Mutations in a minibinder against a BolA-like protein

The target was a BolA-like protein from Mesangiospermae.

Target sequence: MGVTKEQVKSSLTSKLNPAHLEVIDTSGGCGASFAIEIVSEQFEGKRLLERHRLVNSSLEEEMKEIHALSIKKALTPEQWKQQQESQVSKPAA

Starting binder sequence: SALLRRAVKEVVDNMTDQDVEDYFDELSRMFAQGEGYFEENNRIMFGFLREKRARILARRAAQ

In silico complex, binder last:
């Protein structure tokens, strides 16, 4: 039985208390591969590798069964806010 | 998968020079130790990291 998306979300929520969290099963529903977007104040002051290490350590049990994990975004709430404003500002087209 | 490859490329493209060095060193160490966790995305990322790191080194050598 593979890891569920819900298990991944639960572990990240309890460990990192994210302001935003999106988990997508990238293995066609098999639970073998996931993509993550996560926003947490706990990333403040940390370089990218350290942020990814926090995510990986939060998923220590799930890692035993997951084959691939892509962390698409690991941002602070401020970085997330700035990114959202940049995407939306004057699209006008 | 194409979605995974595209997502990983976007992550690497947005890395600073320091992020690239940090990650290249980490993944090199993991592969040498035979660590298998997240193997698919790590192999894809390492490929992009090698290319970007080569460009960083070339830029530095030209300065």
């Amino acid at each position: 039985m593979g890891v569920t998306k819900e298990q991944v979300k639960s572990s990240l929520t309890s460990k990192l208390n994210p302001a935003h969290l999106e988990v997508i099963d990238t293995s066609g529903g098999c639970g073998a591969s996931f993509a993550i977007e996560i926003v947490s104040e706990q990333f403040e002051g940390k370089r990218l590798l350290e942020r990814h290490r926090l995510v990986n350590s939060s998923l220590e049990e799930e890692m035993k069964e997951i084959h691939a994990l892509s962390i698409k975004k690991a941002l602070t709430p401020e970085q997330w806010k700035q990114q959202q404003e940049s995407q939306v500002s004057k699209p006008a087209a | 998968s194409a979605l995974l490859r595209r997502a990983v490329k976007e992550v690497v493209d947005n890395m600073t020079d320091q992020d690239v060095e940090d990650y290249f060193d980490e993944l090199s160490r993991m592969f040498a130790q035979g660590e298998g966790y997240f193997e698919e995305n790590n192999r894809i990322m390492f490929g992009f990291l090698r290319e970007k790191r080569a460009r960083i080194l070339a830029r530095r050598a030209a300065q």

All structures and outcomes described here were predicted by a model, and none was measured in an experiment.

1. The binder mutation E39M greatly improved the modelled interface. Glu39, in a loop, had only grazed the target's His67, whereas Met39 lay against target Met63, Ile66 and Ala68. A flexible nonpolar chain probably suited this hydrophobic patch better than a carboxylate did. Although binder Phe38 lost contact with Met63 and Ile66, and binder Val11 with target Lys72, this variant became the current lead.

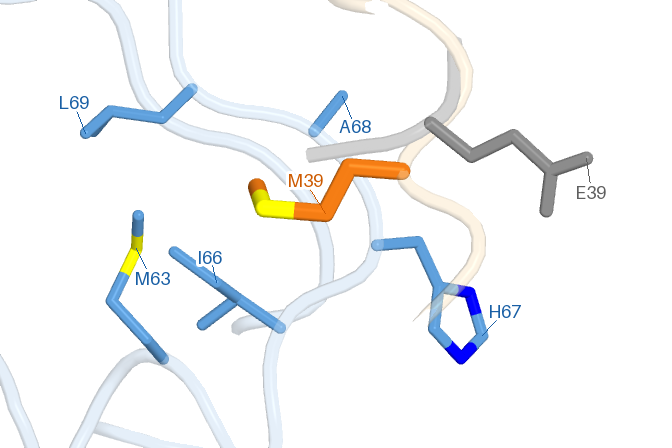
E39M beside target Met63, Ile66, His67, Ala68 and Leu69, with the old side chain gray, the new one orange and target residues blue. The close-ups each come from a single predicted structure, whose polar contacts are dashed; the text counts only contacts that most of the models share.

2. With R29E and N41D together, predicted affinity decreased sharply from that of the current lead. In helix 2, Arg29 had sat near the like-charged target Arg53, while Glu29 found no stable partner. In helix 3, Asp41 kept the contacts of Asn41 with target Ala68 and Leu69, including the hydrogen bond to the Leu69 backbone. These contacts did not explain the loss, though partly burying a charge at position 41 may have been costly.

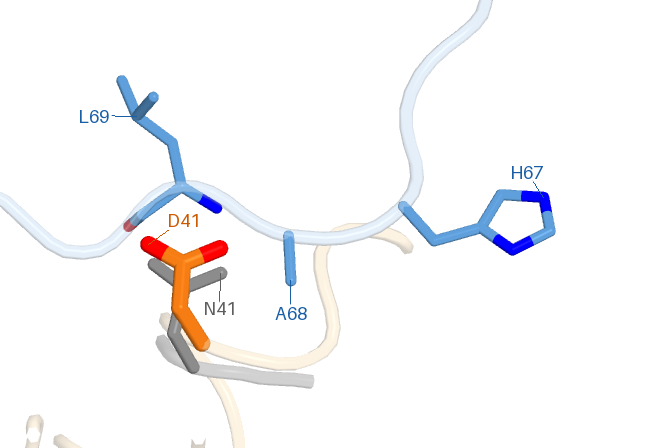
N41D with target His67, Ala68 and Leu69.

3. The pair Y23L and M39T was computed to be highly unfavorable. Tyr23, in helix 2, had rested against target Leu48, Leu49 and His52 and hydrogen-bonded to that histidine, while Met39 had covered the hydrophobic patch. The variant could not be placed reliably on the target. Losing the hydrogen-bonding ring, the long nonpolar chain or both may have been responsible.

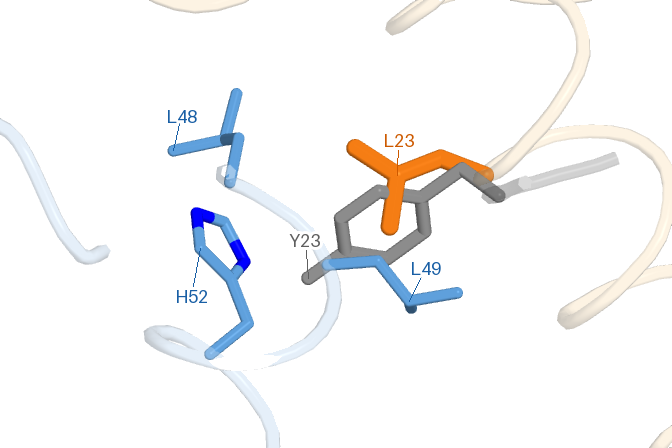
Y23L with target Leu48, Leu49 and His52.

4. Combining A7I with Y23H increased predicted affinity. In helix 1, Ala7 had merely brushed target Ser70, whereas the larger Ile7 reached Lys72. His23 packed less against target His52 than tyrosine had, but preserved the hydrogen bond and the contacts with Leu48 and Leu49. Binder Leu3 also gained contact with target Thr26. Neither mutation could be credited alone, and both were carried forward in the current lead.

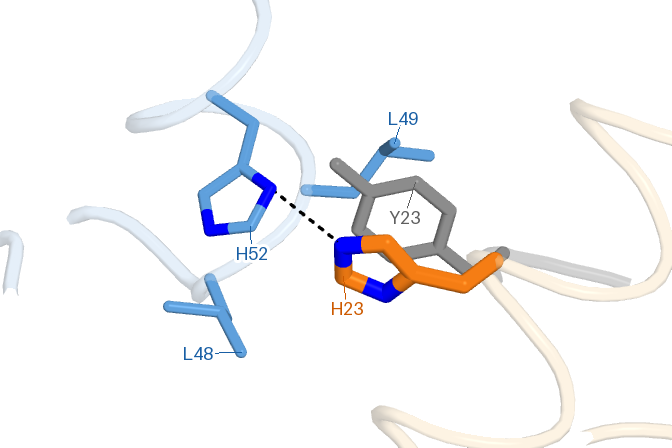
Y23H beside target Leu48, Leu49 and His52.

5. When L3I, H23N and F38M were introduced, the modelled interface deteriorated severely. In the current lead, Leu3 touched target Thr26, His23 hydrogen-bonded to target His52, and the loop residue Phe38 skimmed target His67. No dependable binding geometry emerged for the variant. Asparagine can form hydrogen bonds but may have lacked the reach and packing surface of a ring, although the other mutations could also have contributed.

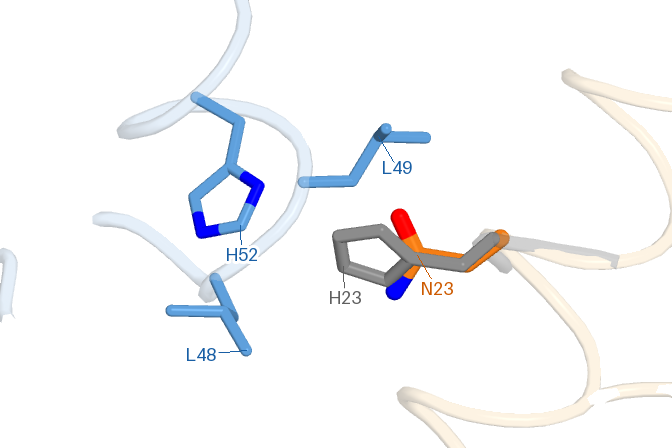
H23N, superimposed on the current lead's pose, with target Leu48, Leu49 and His52.

6. Q18W, in helix 2, decreased predicted affinity. Both glutamine and tryptophan lay against target Arg47, so the contacts offered no explanation. An indole can stack on an arginine, but here the extra bulk brought no new partner, and Gln18 was retained.

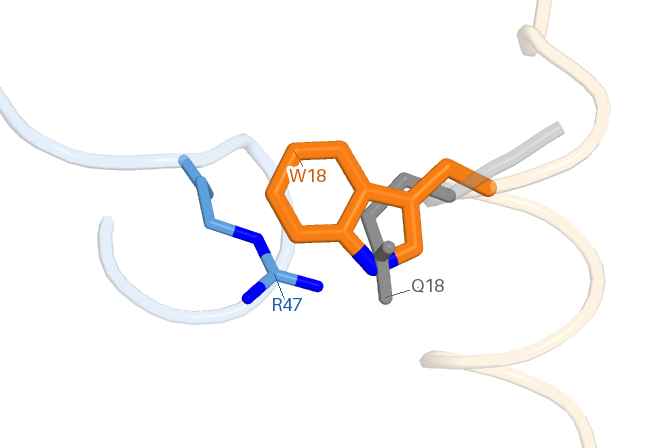
Q18W next to target Arg47.

7. The variant carrying D19H and D22I was computed to be strongly unfavorable. Both sites lay in helix 2, where Asp19 had contacted target Leu48, and Asp22 had formed a salt bridge with target Arg47 while touching Leu49. The variant's position on the target was uncertain. Removing acidic side chains near an arginine, especially its salt-bridge partner, was a plausible cause.

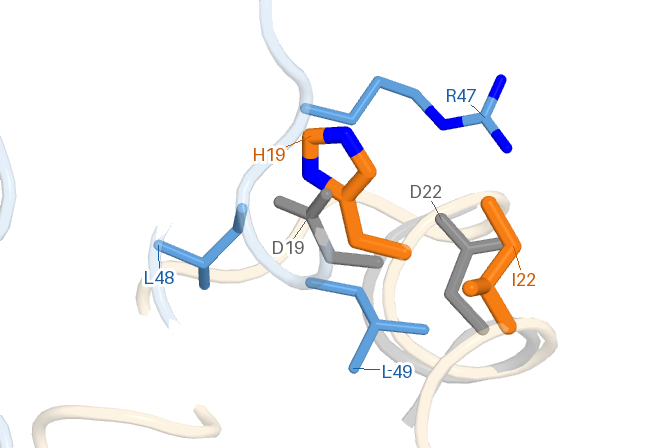
D19H and D22I, overlaid on the current lead's pose, with target Arg47, Leu48 and Leu49.

8. With V11I, E26Y and F38H, the modelled interface improved. Val11 in helix 1 had touched target Lys72, and Ile11 extended that contact along the strand to Ser70 and Ile71. In helix 2, Tyr26 stayed against target Leu49 and replaced the glutamate's salt bridge to Arg53 with packing. His38, like phenylalanine, hardly met target His67. The broader reach of Ile11 may have helped, but it was not tested alone. All three mutations entered the current lead.

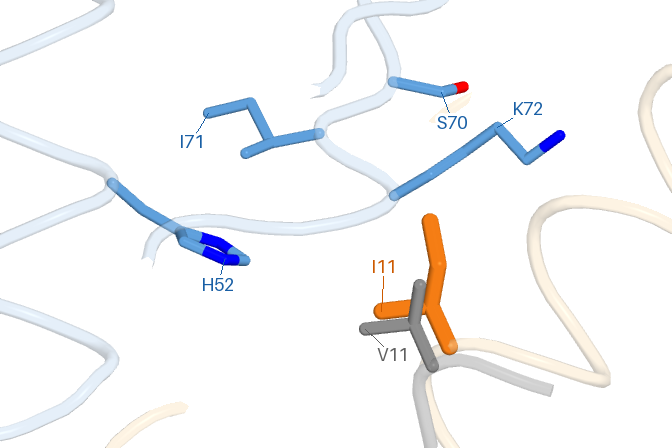
V11I with target His52, Ser70, Ile71 and Lys72.

9. H23L on its own caused a large decrease in predicted affinity. Leu23 still touched target Leu49, but lost the histidine's contact with Leu48 and its hydrogen bond to His52. Elsewhere, binder Leu4 parted from target Ala68. Despite the neighboring target leucines, hydrophobicity alone seemed insufficient at this site, which apparently called for a ring bearing a polar group.

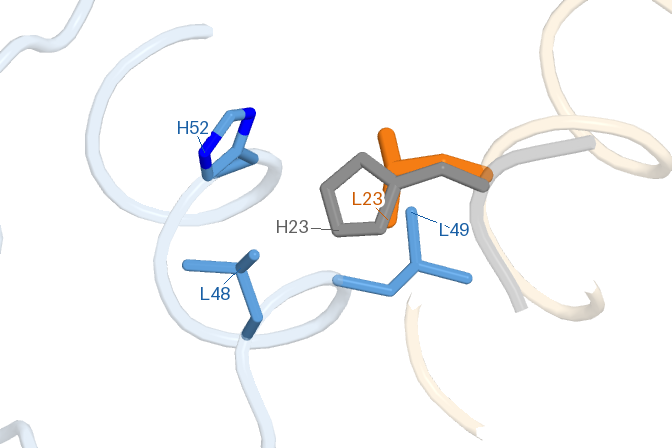
H23L among target Leu48, Leu49 and His52.

10. Y26D left predicted affinity essentially unchanged. Tyr26 had leaned on target Leu49 and Arg53, while Asp26 kept the leucine contact and formed a salt bridge with the arginine. Binder Arg29 also came close to Arg53, perhaps offsetting some of that attraction. Aromatic packing and charge pairing appeared to be comparable options here, and the current lead kept Tyr26.

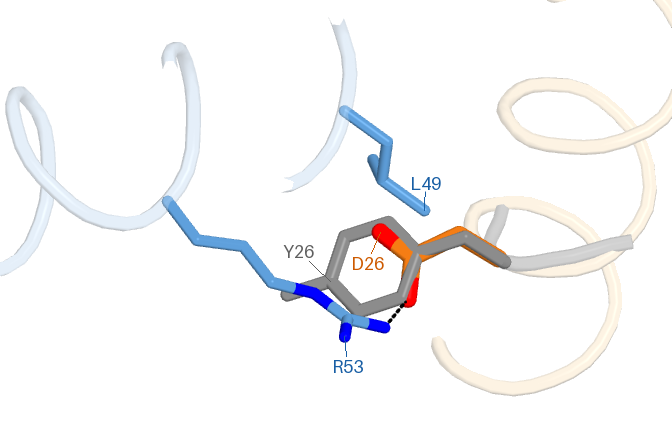
Y26D with target Leu49 and Arg53.

11. Pairing H23L with Y26I made the modelled interface deteriorate drastically. The mutations removed both the histidine that bonded to target His52 and the tyrosine that covered Leu49 and Arg53, and no trustworthy arrangement of the complex was found. Because H23L had been very damaging alone, it could have accounted for the result, leaving the effect of Ile26 unresolved.

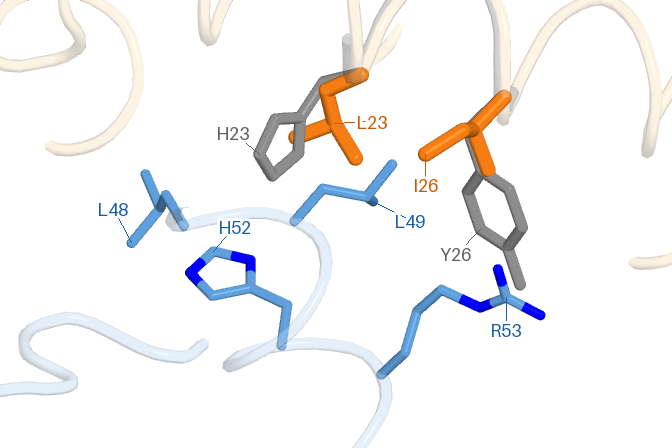
H23L and Y26I, placed on the current lead's pose, with target Leu48, Leu49, His52 and Arg53.

12. Together, I11T, D13E and H23Y were computed to be roughly neutral. Thr11 gave up the isoleucine's packing along target Ser70 to Lys72 and only brushed His52 and Ile71, although binder Ile7 gained contact with Ser70. Position 13 in helix 1 had no persistent partner with either side chain. Tyr23 preserved the histidine's interactions and added packing against target His52. Gains and losses may have cancelled, and the current lead stayed as it was.

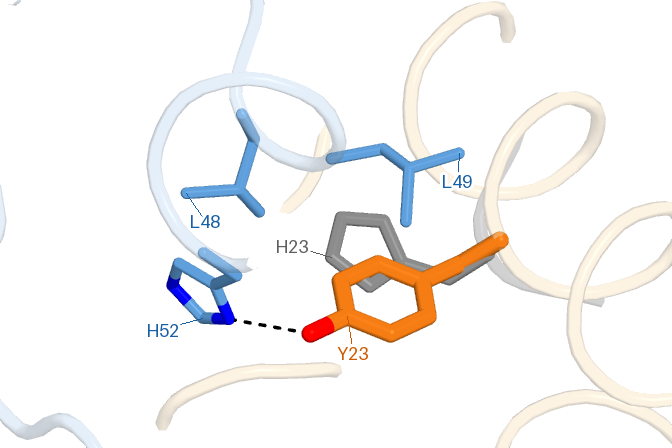
H23Y with target Leu48, Leu49 and His52.

13. After N41F, predicted affinity decreased steeply. Asn41 had fitted against target Ala68 and Leu69 and hydrogen-bonded to the Leu69 backbone, whereas Phe41 touched Ser70 instead. Binder Leu4, Ile11 and Met39 also lost their respective contacts with target Ala68, Ser70 and Met63. The bulky ring could not replace the hydrogen bond and probably disturbed the fit along the strand.

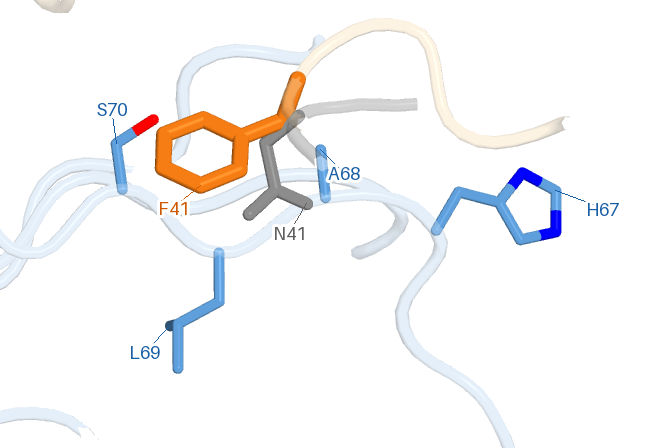
N41F alongside target His67, Ala68, Leu69 and Ser70.

14. The single mutation D22Q was computed to be very unfavorable. The salt bridge to target Arg47 and the packing against Leu49 gave way to glancing contacts, and binder Ile11 lost touch with target Ser70. Glutamine is longer than aspartate and uncharged, so the result suggested that a well-placed negative charge mattered here, beyond polarity alone.

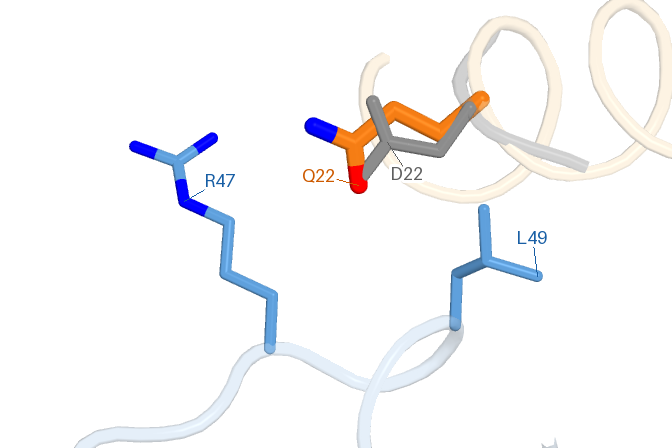
D22Q near target Arg47 and Leu49.

15. With I11V, H23Y and N41S, the modelled interface was about as good as before. Val11 made only faint contact with target His52, Ile71 and Lys72, while Tyr23 kept its site's hydrogen bond and added packing on His52. Ser41 lost packing against target Leu69 but still touched Ala68 and bonded to the Leu69 backbone. A small, neutral polar residue thus seemed acceptable at position 41, at least in this combination. None of these mutations was carried forward.

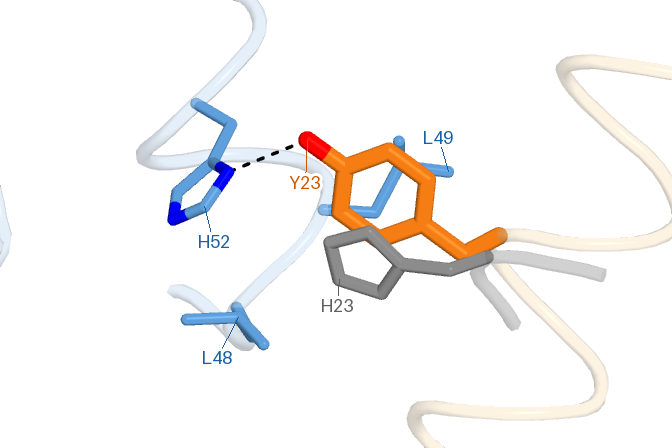
H23Y shown against target Leu48, Leu49 and His52.

16. The combination of Q18L, D19Q and E40A greatly decreased predicted affinity. Gln18 and Asp19 had contacted target Arg47 and Leu48, respectively, and Glu40 in helix 3 had shared a main-chain hydrogen bond with target His67. The variant had no reliable placement, so the cause remained unclear. Alanine could in principle make the same backbone bond, and its loss could not simply be blamed on the missing side chain.

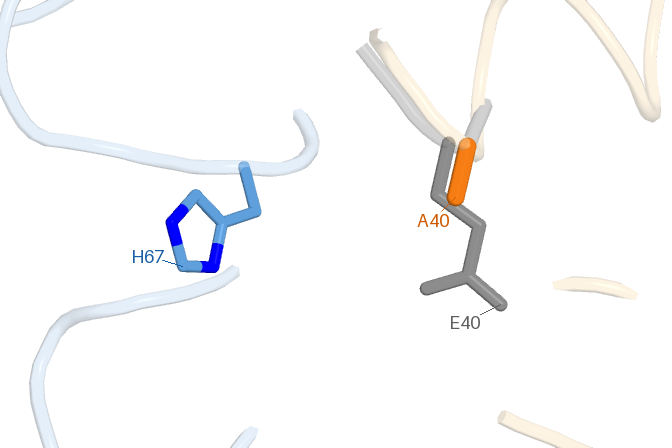
E40A, mapped onto the current lead's pose, with target His67.

17. Under I11V, H38N and N41L, the modelled interface deteriorated. Val11 retained only target Lys72 from the isoleucine's contacts, and Asn38 lost the histidine's light touch on target His67. Leu41 lay against target Ala68, Leu69 and Ser70 without the backbone hydrogen bond, while binder Met39 came away from Met63, Ile66 and Ala68. Losing that bond and the methionine's packing probably outweighed the leucine's added contact, though no mutation was isolated.

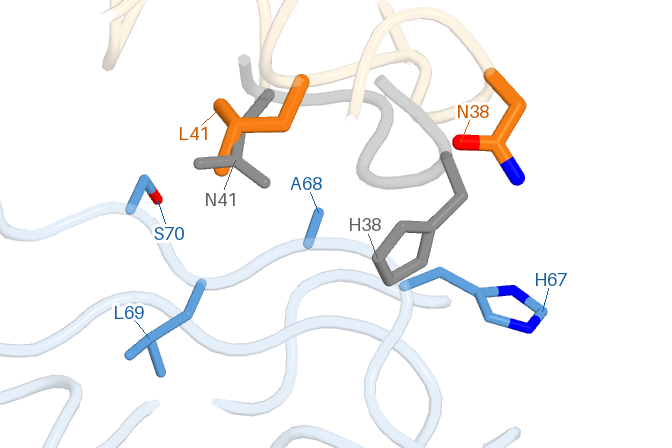
N41L and H38N with target His67, Ala68, Leu69 and Ser70.

The best design overall was variant 8, whose predicted affinity was far higher than that of the starting binder. It carried A7I, V11I, Y23H, E26Y, F38H and E39M, and its interface was modelled with confidence.

Final binder sequence: SALLRRIVKEIVDNMTDQDVEDHFDYLSRMFAQGEGYHMENNRIMFGFLREKRARILARRAAQ

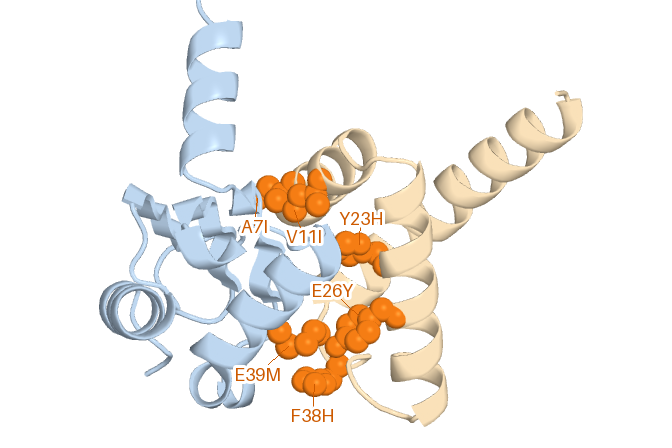
The final complex, with the target pale blue, the binder pale orange and side chains that differ from the start as orange spheres.

Against the target's helical surface and the adjoining Arg47, the predictions favored specific polar interactions supported by packing. Binder position 22 did best as an aspartate paired with Arg47. Position 23 suited histidine or tyrosine, rings that covered target Leu48 and Leu49 while hydrogen-bonding to His52. Position 26 was more permissive, accepting tyrosine or aspartate opposite target Arg53.

Along the target's strand and nearby hydrophobic patch, the predictions favored methionine at binder position 39, reaching Met63, Ile66 and Ala68. Next to it, the backbone of binder Glu40 bonded to target His67, and position 41 suited a compact, neutral side chain able to bond to the Leu69 backbone. Isoleucines at binder positions 7 and 11 packed around target Lys72, although their benefit was seen only alongside other mutations.

The predictions argued against leucine at binder position 23, glutamine at 22, tryptophan at 18 and bulky nonpolar residues at 41. Aspartate at 41 was also suspect, but it was never tested alone.